A lysine projecting from a helix, with a proline-containing loop just beyond it, marked the patch of 3-oxoadipate enol-lactonase 2 from Pseudomonadota that this nanobody was modelled against. Every structure and binding outcome here was computed, and none was checked by experiment.

Target sequence: MTTSMSAYRIGQGPALLLLHGIGSSRTGWDHQISRLKNSFTCIAPDLPGYGDSPDPAEPGLGAIVRGLAAVLDGRSAHVIGVSFGALAALAIARTYPSLVKSLVLADATLGKARERDSDRERWLMHRRALAGNLASRSLERAGEIAAPGAPVGVIEEIAAHMRRARPAGYLAVAQAIFETDAVPWLDRIVQPALIICGDQDSVTGLGVSEALAKHLPRAKLVEVAGAGHAPHIERPDRFAHAVQEFLNELSRTDGAAVTAD

Starting nanobody: QVQLQESGGGLVQAGGSLRLSCAASGTIFSIYRMGWYRQAPGKERELVASITDDGSTNYADSVKGRFTISRDNAKNTVYLQMNSLKPEDTAVYYCAVTPRLGEGTRIWQSYWGQGTQVTVSS

Here is the predicted structure of the unmutated complex.
Amino acid sequence: MTTSMSAYRIGQGPALLLLHGIGSSRTGWDHQISRLKNSFTCIAPDLPGYGDSPDPAEPGLGAIVRGLAAVLDGRSAHVIGVSFGALAALAIARTYPSLVKSLVLADATLGKARERDSDRERWLMHRRALAGNLASRSLERAGEIAAPGAPVGVIEEIAAHMRRARPAGYLAVAQAIFETDAVPWLDRIVQPALIICGDQDSVTGLGVSEALAKHLPRAKLVEVAGAGHAPHIERPDRFAHAVQEFLNELSRTDGAAVTAD
Amino acid sequence: QVQLQESGGGLVQAGGSLRLSCAASGTIFSIYRMGWYRQAPGKERELVASITDDGSTNYADSVKGRFTISRDNAKNTVYLQMNSLKPEDTAVYYCAVTPRLGEGTRIWQSYWGQGTQVTVSS
């Protein structure tokens, strides 16, 4: 049974599905929506247990992915995800390849299933503790997400998006990350992909983005100078420009037309 | 800039064999992954086989035991030996490679060939 997700839908043109990470919500996309809505239909759902969406009715990444497919309602989209949102984007591309025109994978995680059991269990315990304290610890956690020296306004904004998470949603996403190993999927995901990573990201780091670049058959990696784990908020113009450049390049090269003469 | 040159496609009877090759040239520091993908009319492009720089391979279930991928790192060339060909193998076959374009680990970009037609008649 698919959980209904509340989604922001604004703009006209080709669809962009905008997927937030574990410590955020659909409002984390506000800067990108403002820059992209004149050229695209921006669809930004709150995941189950976040913002205006009900708590998860069914556990697991598969349930989240089915719900995201339902949000698209038969429409194909360019799928843009940050952190867990990038993992969800990969999962949609794997499960529903015809719904995914391209991927933008920012500061991605590939899941934690292949890490040492003691390390991944400690990570999950930390996430469980944080889930009970999201509001009170949101500024501290936002400071860990952002690049060192980020302006206080950026940290406050990230914290505000995080406060829209509820414990049930946060824990469901944490469990999905804990259980997942996306590496074996990658060479079968043939959609064109842009990989974005803040060069100051200490949460998932550049190594995961390098793994994506190495394994995905149709990908390129772009670093965002001065950004941490949330480049779409920390460097919104640079992020939007990278996305627009990538999508424009696809229009020129992906078979609909190569400009003759 | 990286260029890919594919060869070895053509028409073959069911049960026959073909060998595809793809040579990468241009500004290349090293190549991590090389592979073959195919697209039949009306279908999505799909993995056939891939091989990493350490020799690790991955095959689609539909081709295991019949196709063999290999690479020659000195020539930046990937090969696909296709045996026991079936009409279902009819498709455009695309070479895909992921080179490193400079000494930094962050300078990776994938490239695709123009494709070569393989037609298997029964």

Residues are numbered sequentially along each chain, not by an antibody scheme. At the start, the binder's Y32, T98 and W108 lay against that lysine, target K214. Its framework residues Y37 and W112 covered target P217, while CDR2 hydrogen-bonded to target D187 and R188. This was the first baseline, meaning the best design so far, on which new mutations were made.

In the T105I design, the predicted interaction with the target was preserved. This CDR3 threonine had only grazed target E210, and isoleucine merely brushed target E223, while binder R106 lost its packing against target L206. The extra hydrophobic bulk apparently found little to cover, and the mutation was not kept.

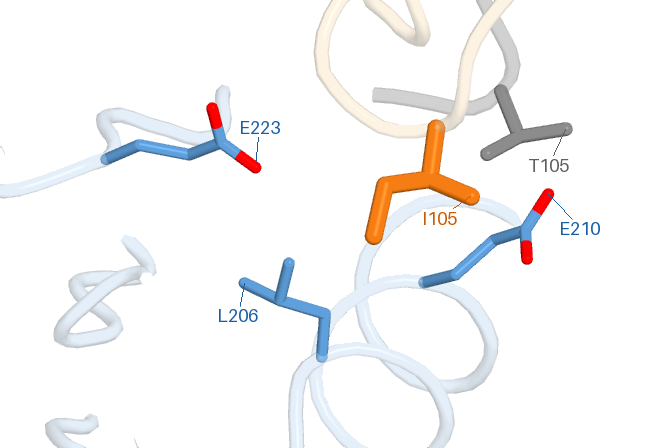
T105I near target L206, E210 and E223, with the old side chain in gray, the new one in orange and target residues in blue. In every panel, a dashed line is a polar contact in that particular model; only those that persist from model to model count as bonds in the text.

By the model's reckoning, the design combining N58D, P99V, W108Y and Q109E was a stronger binder than the baseline. In CDR2, N58 had hydrogen-bonded to target D187 and R188. Aspartate formed a salt bridge with R188, at the price of sitting near the like-charged D187. In CDR3, Y108 kept the tryptophan's packing against target A213 and K214 but lost its hydrogen bond to E210. Position 109 let go of target K220, position 99 made no lasting contact either way, and binder S110 lost its backbone pairing with target A219. The salt bridge plausibly outweighed these losses, although no mutation was tested alone. All four entered the baseline.

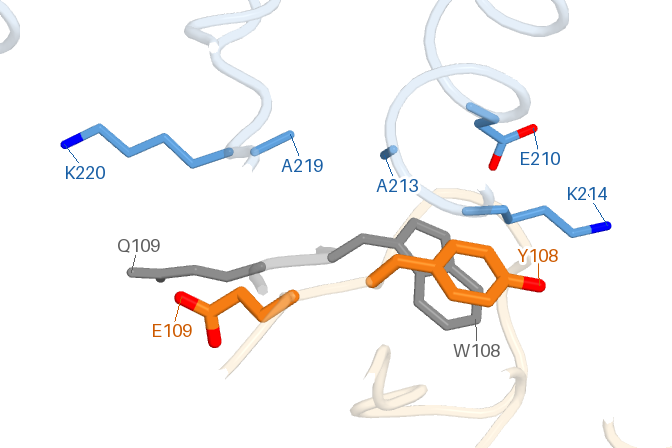
W108Y and Q109E beside target E210, A213, K214, A219 and K220.

Under R33E, T98I, Y108W and S110R, predicted affinity went down sharply. The nanobody could no longer be placed reliably, so only the old contacts offered clues. In the baseline, binder R33 formed a salt bridge with target D187, which glutamate would be expected to repel. The binder's small S110 hydrogen-bonded to the backbone of target P217 and A219, where arginine might not fit. Neither could be blamed individually, and the baseline stood.

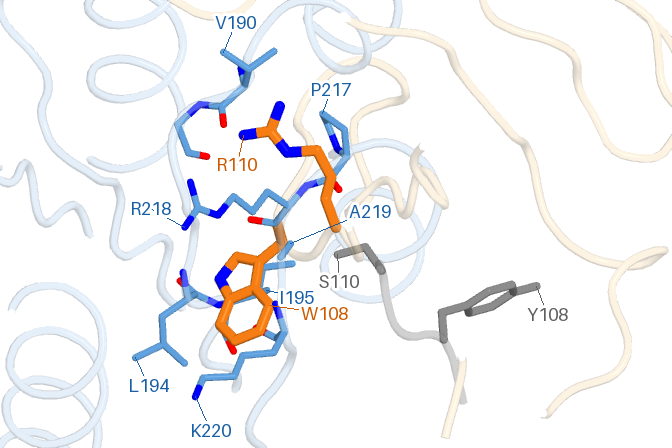
Y108W and S110R overlaid on the baseline pose, with target residues including P217, R218, A219 and K220.

Following D58N and T98V, modelled affinity decreased greatly relative to the baseline, and no dependable complex emerged. Restoring asparagine removed the charge that paired with target R188, but the starting design had docked with N58. That cast some suspicion on T98V, beside target K214: valine has nearly the shape of threonine but lacks its hydroxyl. Both mutations were dropped.

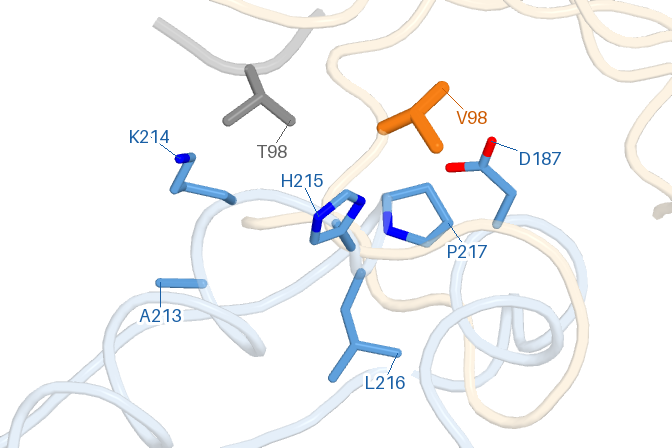
T98V superimposed on the baseline pose near target D187, K214, H215 and P217.

On this prediction, D58Y, T98D, R106H and S110L together made binding far weaker. The binding mode became uncertain. The replaced residues had supplied salt bridges to target R188 and E223, packing against K214, and hydrogen bonds to the backbone around P217. With so much disturbed at once, no single cause could be assigned, and the baseline was retained.

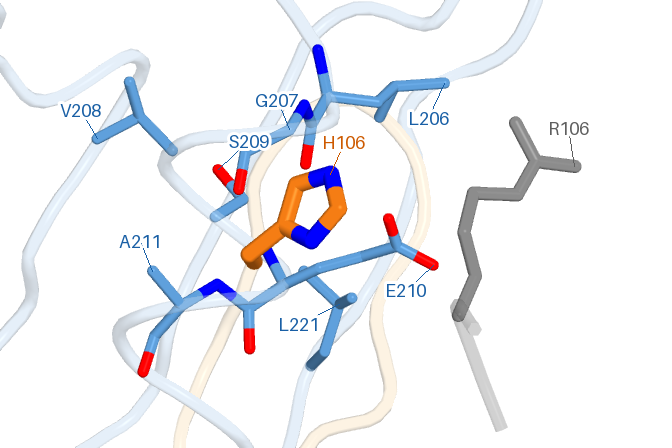
R106H placed on the baseline pose among target residues including L206, E210 and L221.

In the design carrying R106Y and Y108R, the computed interaction was greatly weakened. Binder R106 had paired with target E223, and binder Y108 had rested on target A213 and K214. No trustworthy structure showed the replacements, but exchanging an aromatic ring for a positive charge beside a lysine was a plausible liability. Neither mutation was kept.

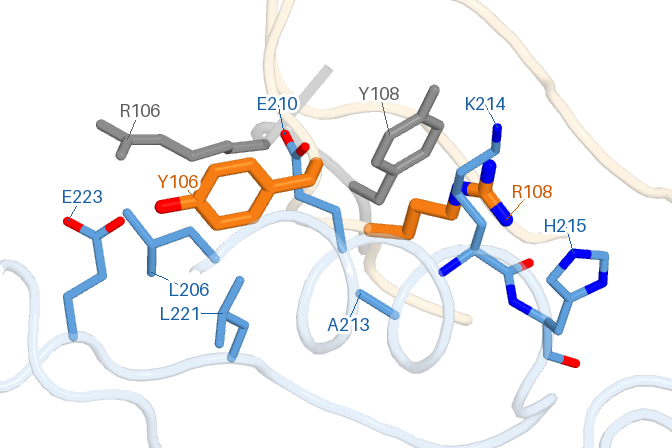
Y108R and R106Y overlaid on the baseline pose near target L206, E210, A213, K214 and E223.

The R33T design was, by the model's reckoning, a much weaker binder than the baseline. This lone CDR1 mutation left the nanobody without a convincing placement and was discarded. Threonine is short and neutral, so the likeliest explanation was loss of the arginine's salt bridge to target D187.

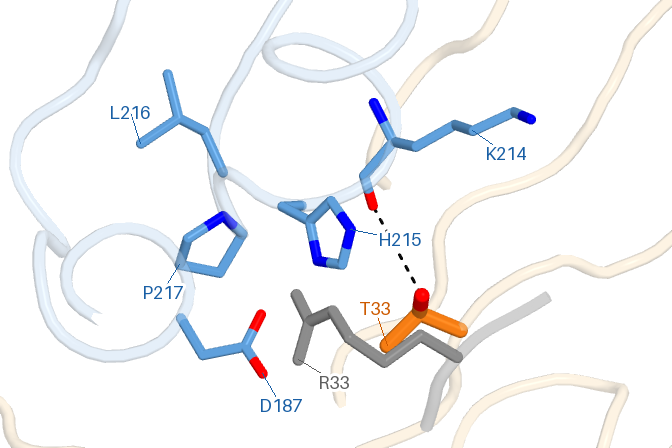
R33T with target D187, K214, H215, L216 and P217.

Under S50N, R106I, Y108H and S110T, expected affinity fell steeply, and the docking was unresolved. Binder S50 had hydrogen-bonded to target D187, and binder S110 to the target backbone. Larger polar residues may have crowded those spots, or histidine may have covered target A213 and K214 less well than tyrosine. These possibilities could not be separated, and the baseline stayed.

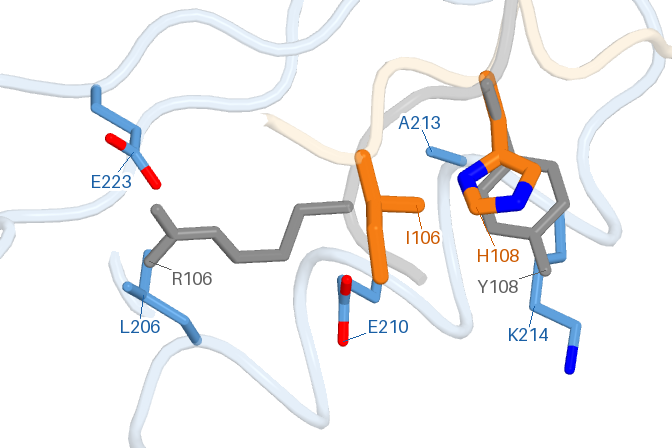
Y108H and R106I superimposed on the baseline pose beside target L206, E210, A213, K214 and E223.

Following R106V, predicted affinity was maintained at about the baseline level. Valine still touched target E210 but gave up the salt bridge to E223 and the packing against L206, and binder Y32 lost contact with target H215. The mutation was not adopted, but it suggested that this salt bridge was dispensable. Surface ion pairs often gain little, because both partners are already well solvated by water.

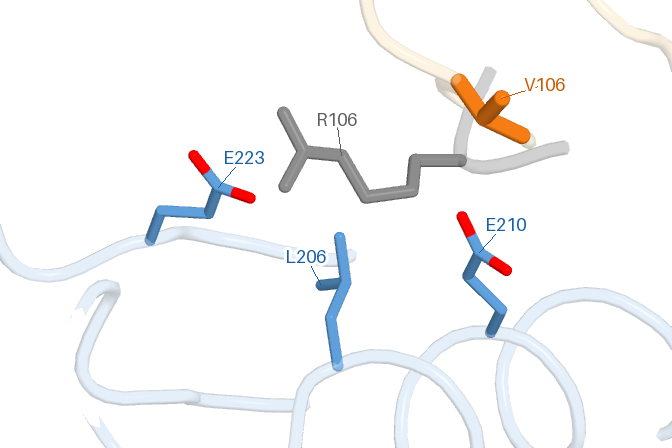
R106V near target L206, E210 and E223.

On this prediction, Y32K with R106L made binding stronger. Leucine gave up the arginine's salt bridge but packed against target L206, E210, L221 and E223, a surface whose leucines and glutamate stems could suit a nonpolar side chain. Y32 had lain against target K214 and H215, whereas K32 only skimmed K214. Meanwhile, binder T52 gained packing against K214, and binder D53 formed a salt bridge with it. Either the leucine or the new CDR2 contacts could have explained the gain, and both mutations joined the baseline.

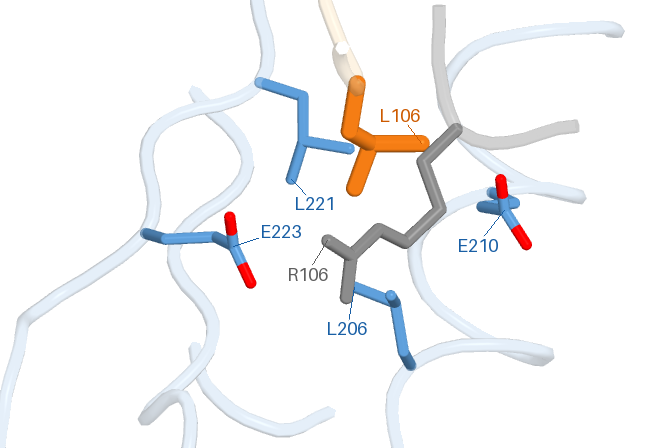
R106L with target L206, E210, L221 and E223.

In the F29S design, the modelled interaction was strengthened. Neither residue at this CDR1 position made a persistent contact with the target, so direct contacts did not explain the result. In CDR3, however, R100 gained a salt bridge with target E210, T105 paired its backbone with that of target E223, and L106 moved from target L206 and E210 to K220. Removing the phenyl ring may have let the loops settle differently. F29S was carried forward.

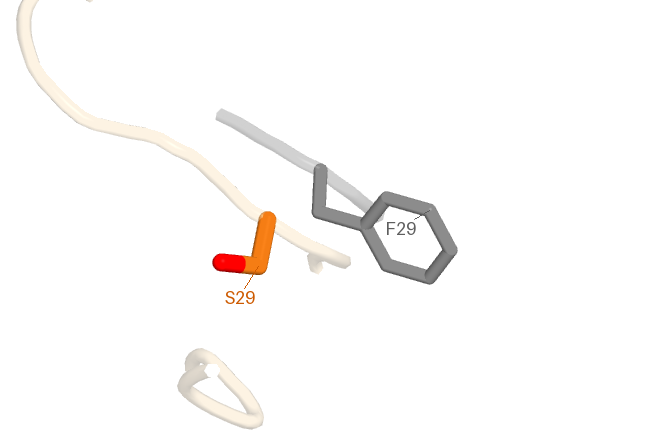
F29S, with no target residue close enough to be drawn.

By the model's reckoning, R33P gave a far weaker binder than the baseline. Proline still touched target K214 but lost the salt bridge to D187 and the packing against H215. Binder T52 and D53 also released target K214, and binder R100 parted from target E210. Proline may have distorted the loop, but it shared with threonine an inability to pair with D187, which offered one explanation for both results. R33 stayed.

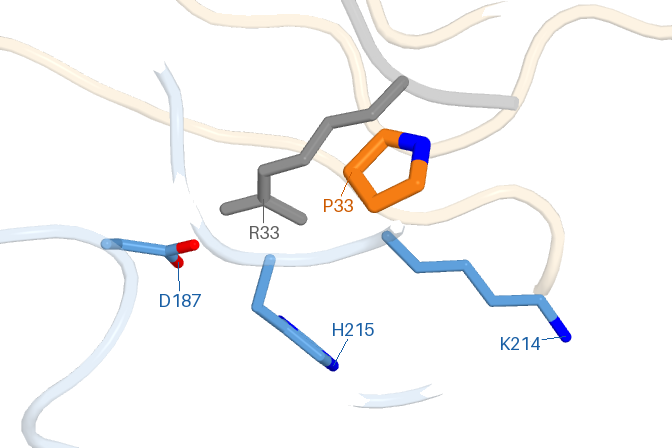
R33P beside target D187, K214 and H215.

Under D53N and E109Q, computed affinity went down markedly, leaving no credible bound arrangement. Binder E109 had only brushed target A219 and K220, and glutamine had occupied that position at the start. Neutralizing binder D53, the partner of target K214, was therefore the likelier cause, though it was not isolated. Both mutations were set aside.

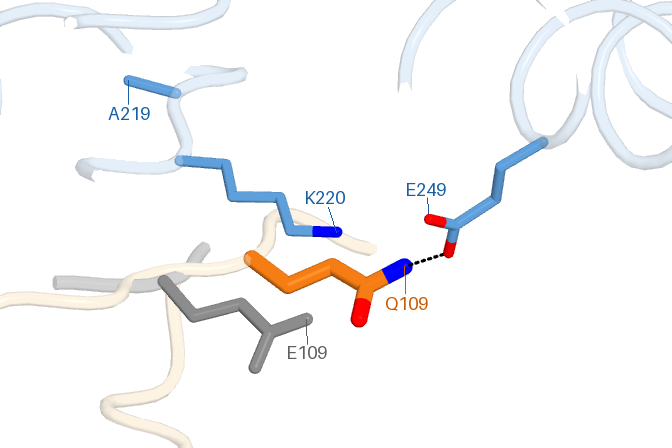
E109Q near target A219, K220 and E249.

Following R33K, D53N, D58E and I107F, predicted affinity decreased far below that of the baseline. The first three altered the binder's partners for target D187, K214 and R188, while I107 had packed against target L221 and E223 and paired with the L221 backbone. Even substitutions that preserve charge change reach and geometry, but without a reliable complex the cause remained open. None was kept.

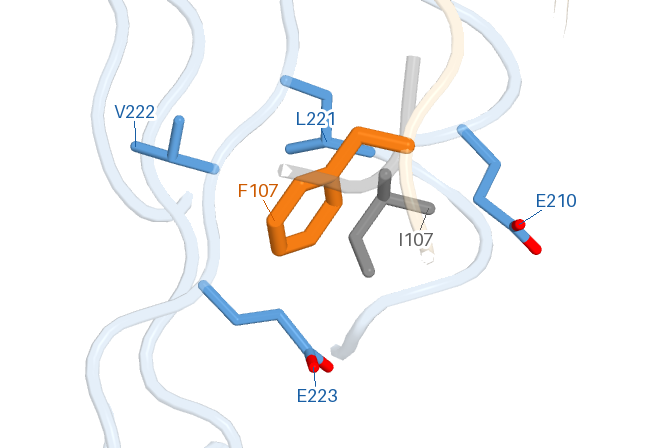
I107F overlaid on the baseline pose with target E210, L221, V222 and E223.

The best design overall was the baseline established by F29S, which also carried Y32K, N58D, P99V, R106L, W108Y and Q109E. It was predicted to bind far better than the starting nanobody, with a confidently modelled interface.

Final sequence: QVQLQESGGGLVQAGGSLRLSCAASGTISSIKRMGWYRQAPGKERELVASITDDGSTDYADSVKGRFTISRDNAKNTVYLQMNSLKPEDTAVYYCAVTVRLGEGTLIYESYWGQGTQVTVSS

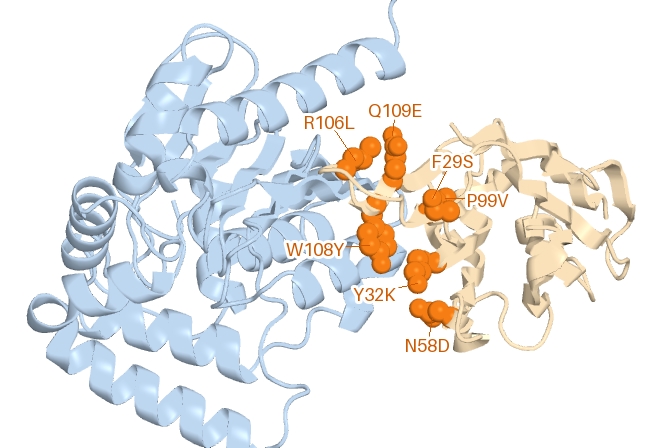
The whole final complex, with the target in pale blue, the binder in pale orange and side chains that differ from the start as orange spheres.

The predictions favored a binder that matched this target's charges: arginine at 33 for target D187, aspartate at 53 for K214, aspartate at 58 for R188, and arginine at 100 for E210. Of these, only R33 was tested by single mutations. They also favored a CDR3 running along the target's strand, with binder T105, I107, Y108 and S110 pairing backbone to backbone with target E223, L221 and A219. The best design kept an aromatic ring at 108 over target A213 and K214, a small serine at 110, and framework Y37 and W112 around target P217. Binder position 106 needed no charge and accepted leucine, while serine was preferred to phenylalanine at 29, outside the contact surface.

The clearest change to avoid was replacing binder R33. With less certainty, because these mutations came in combinations, the predictions also argued against neutralizing D53, replacing T98, putting a positive charge at 108 or enlarging S110.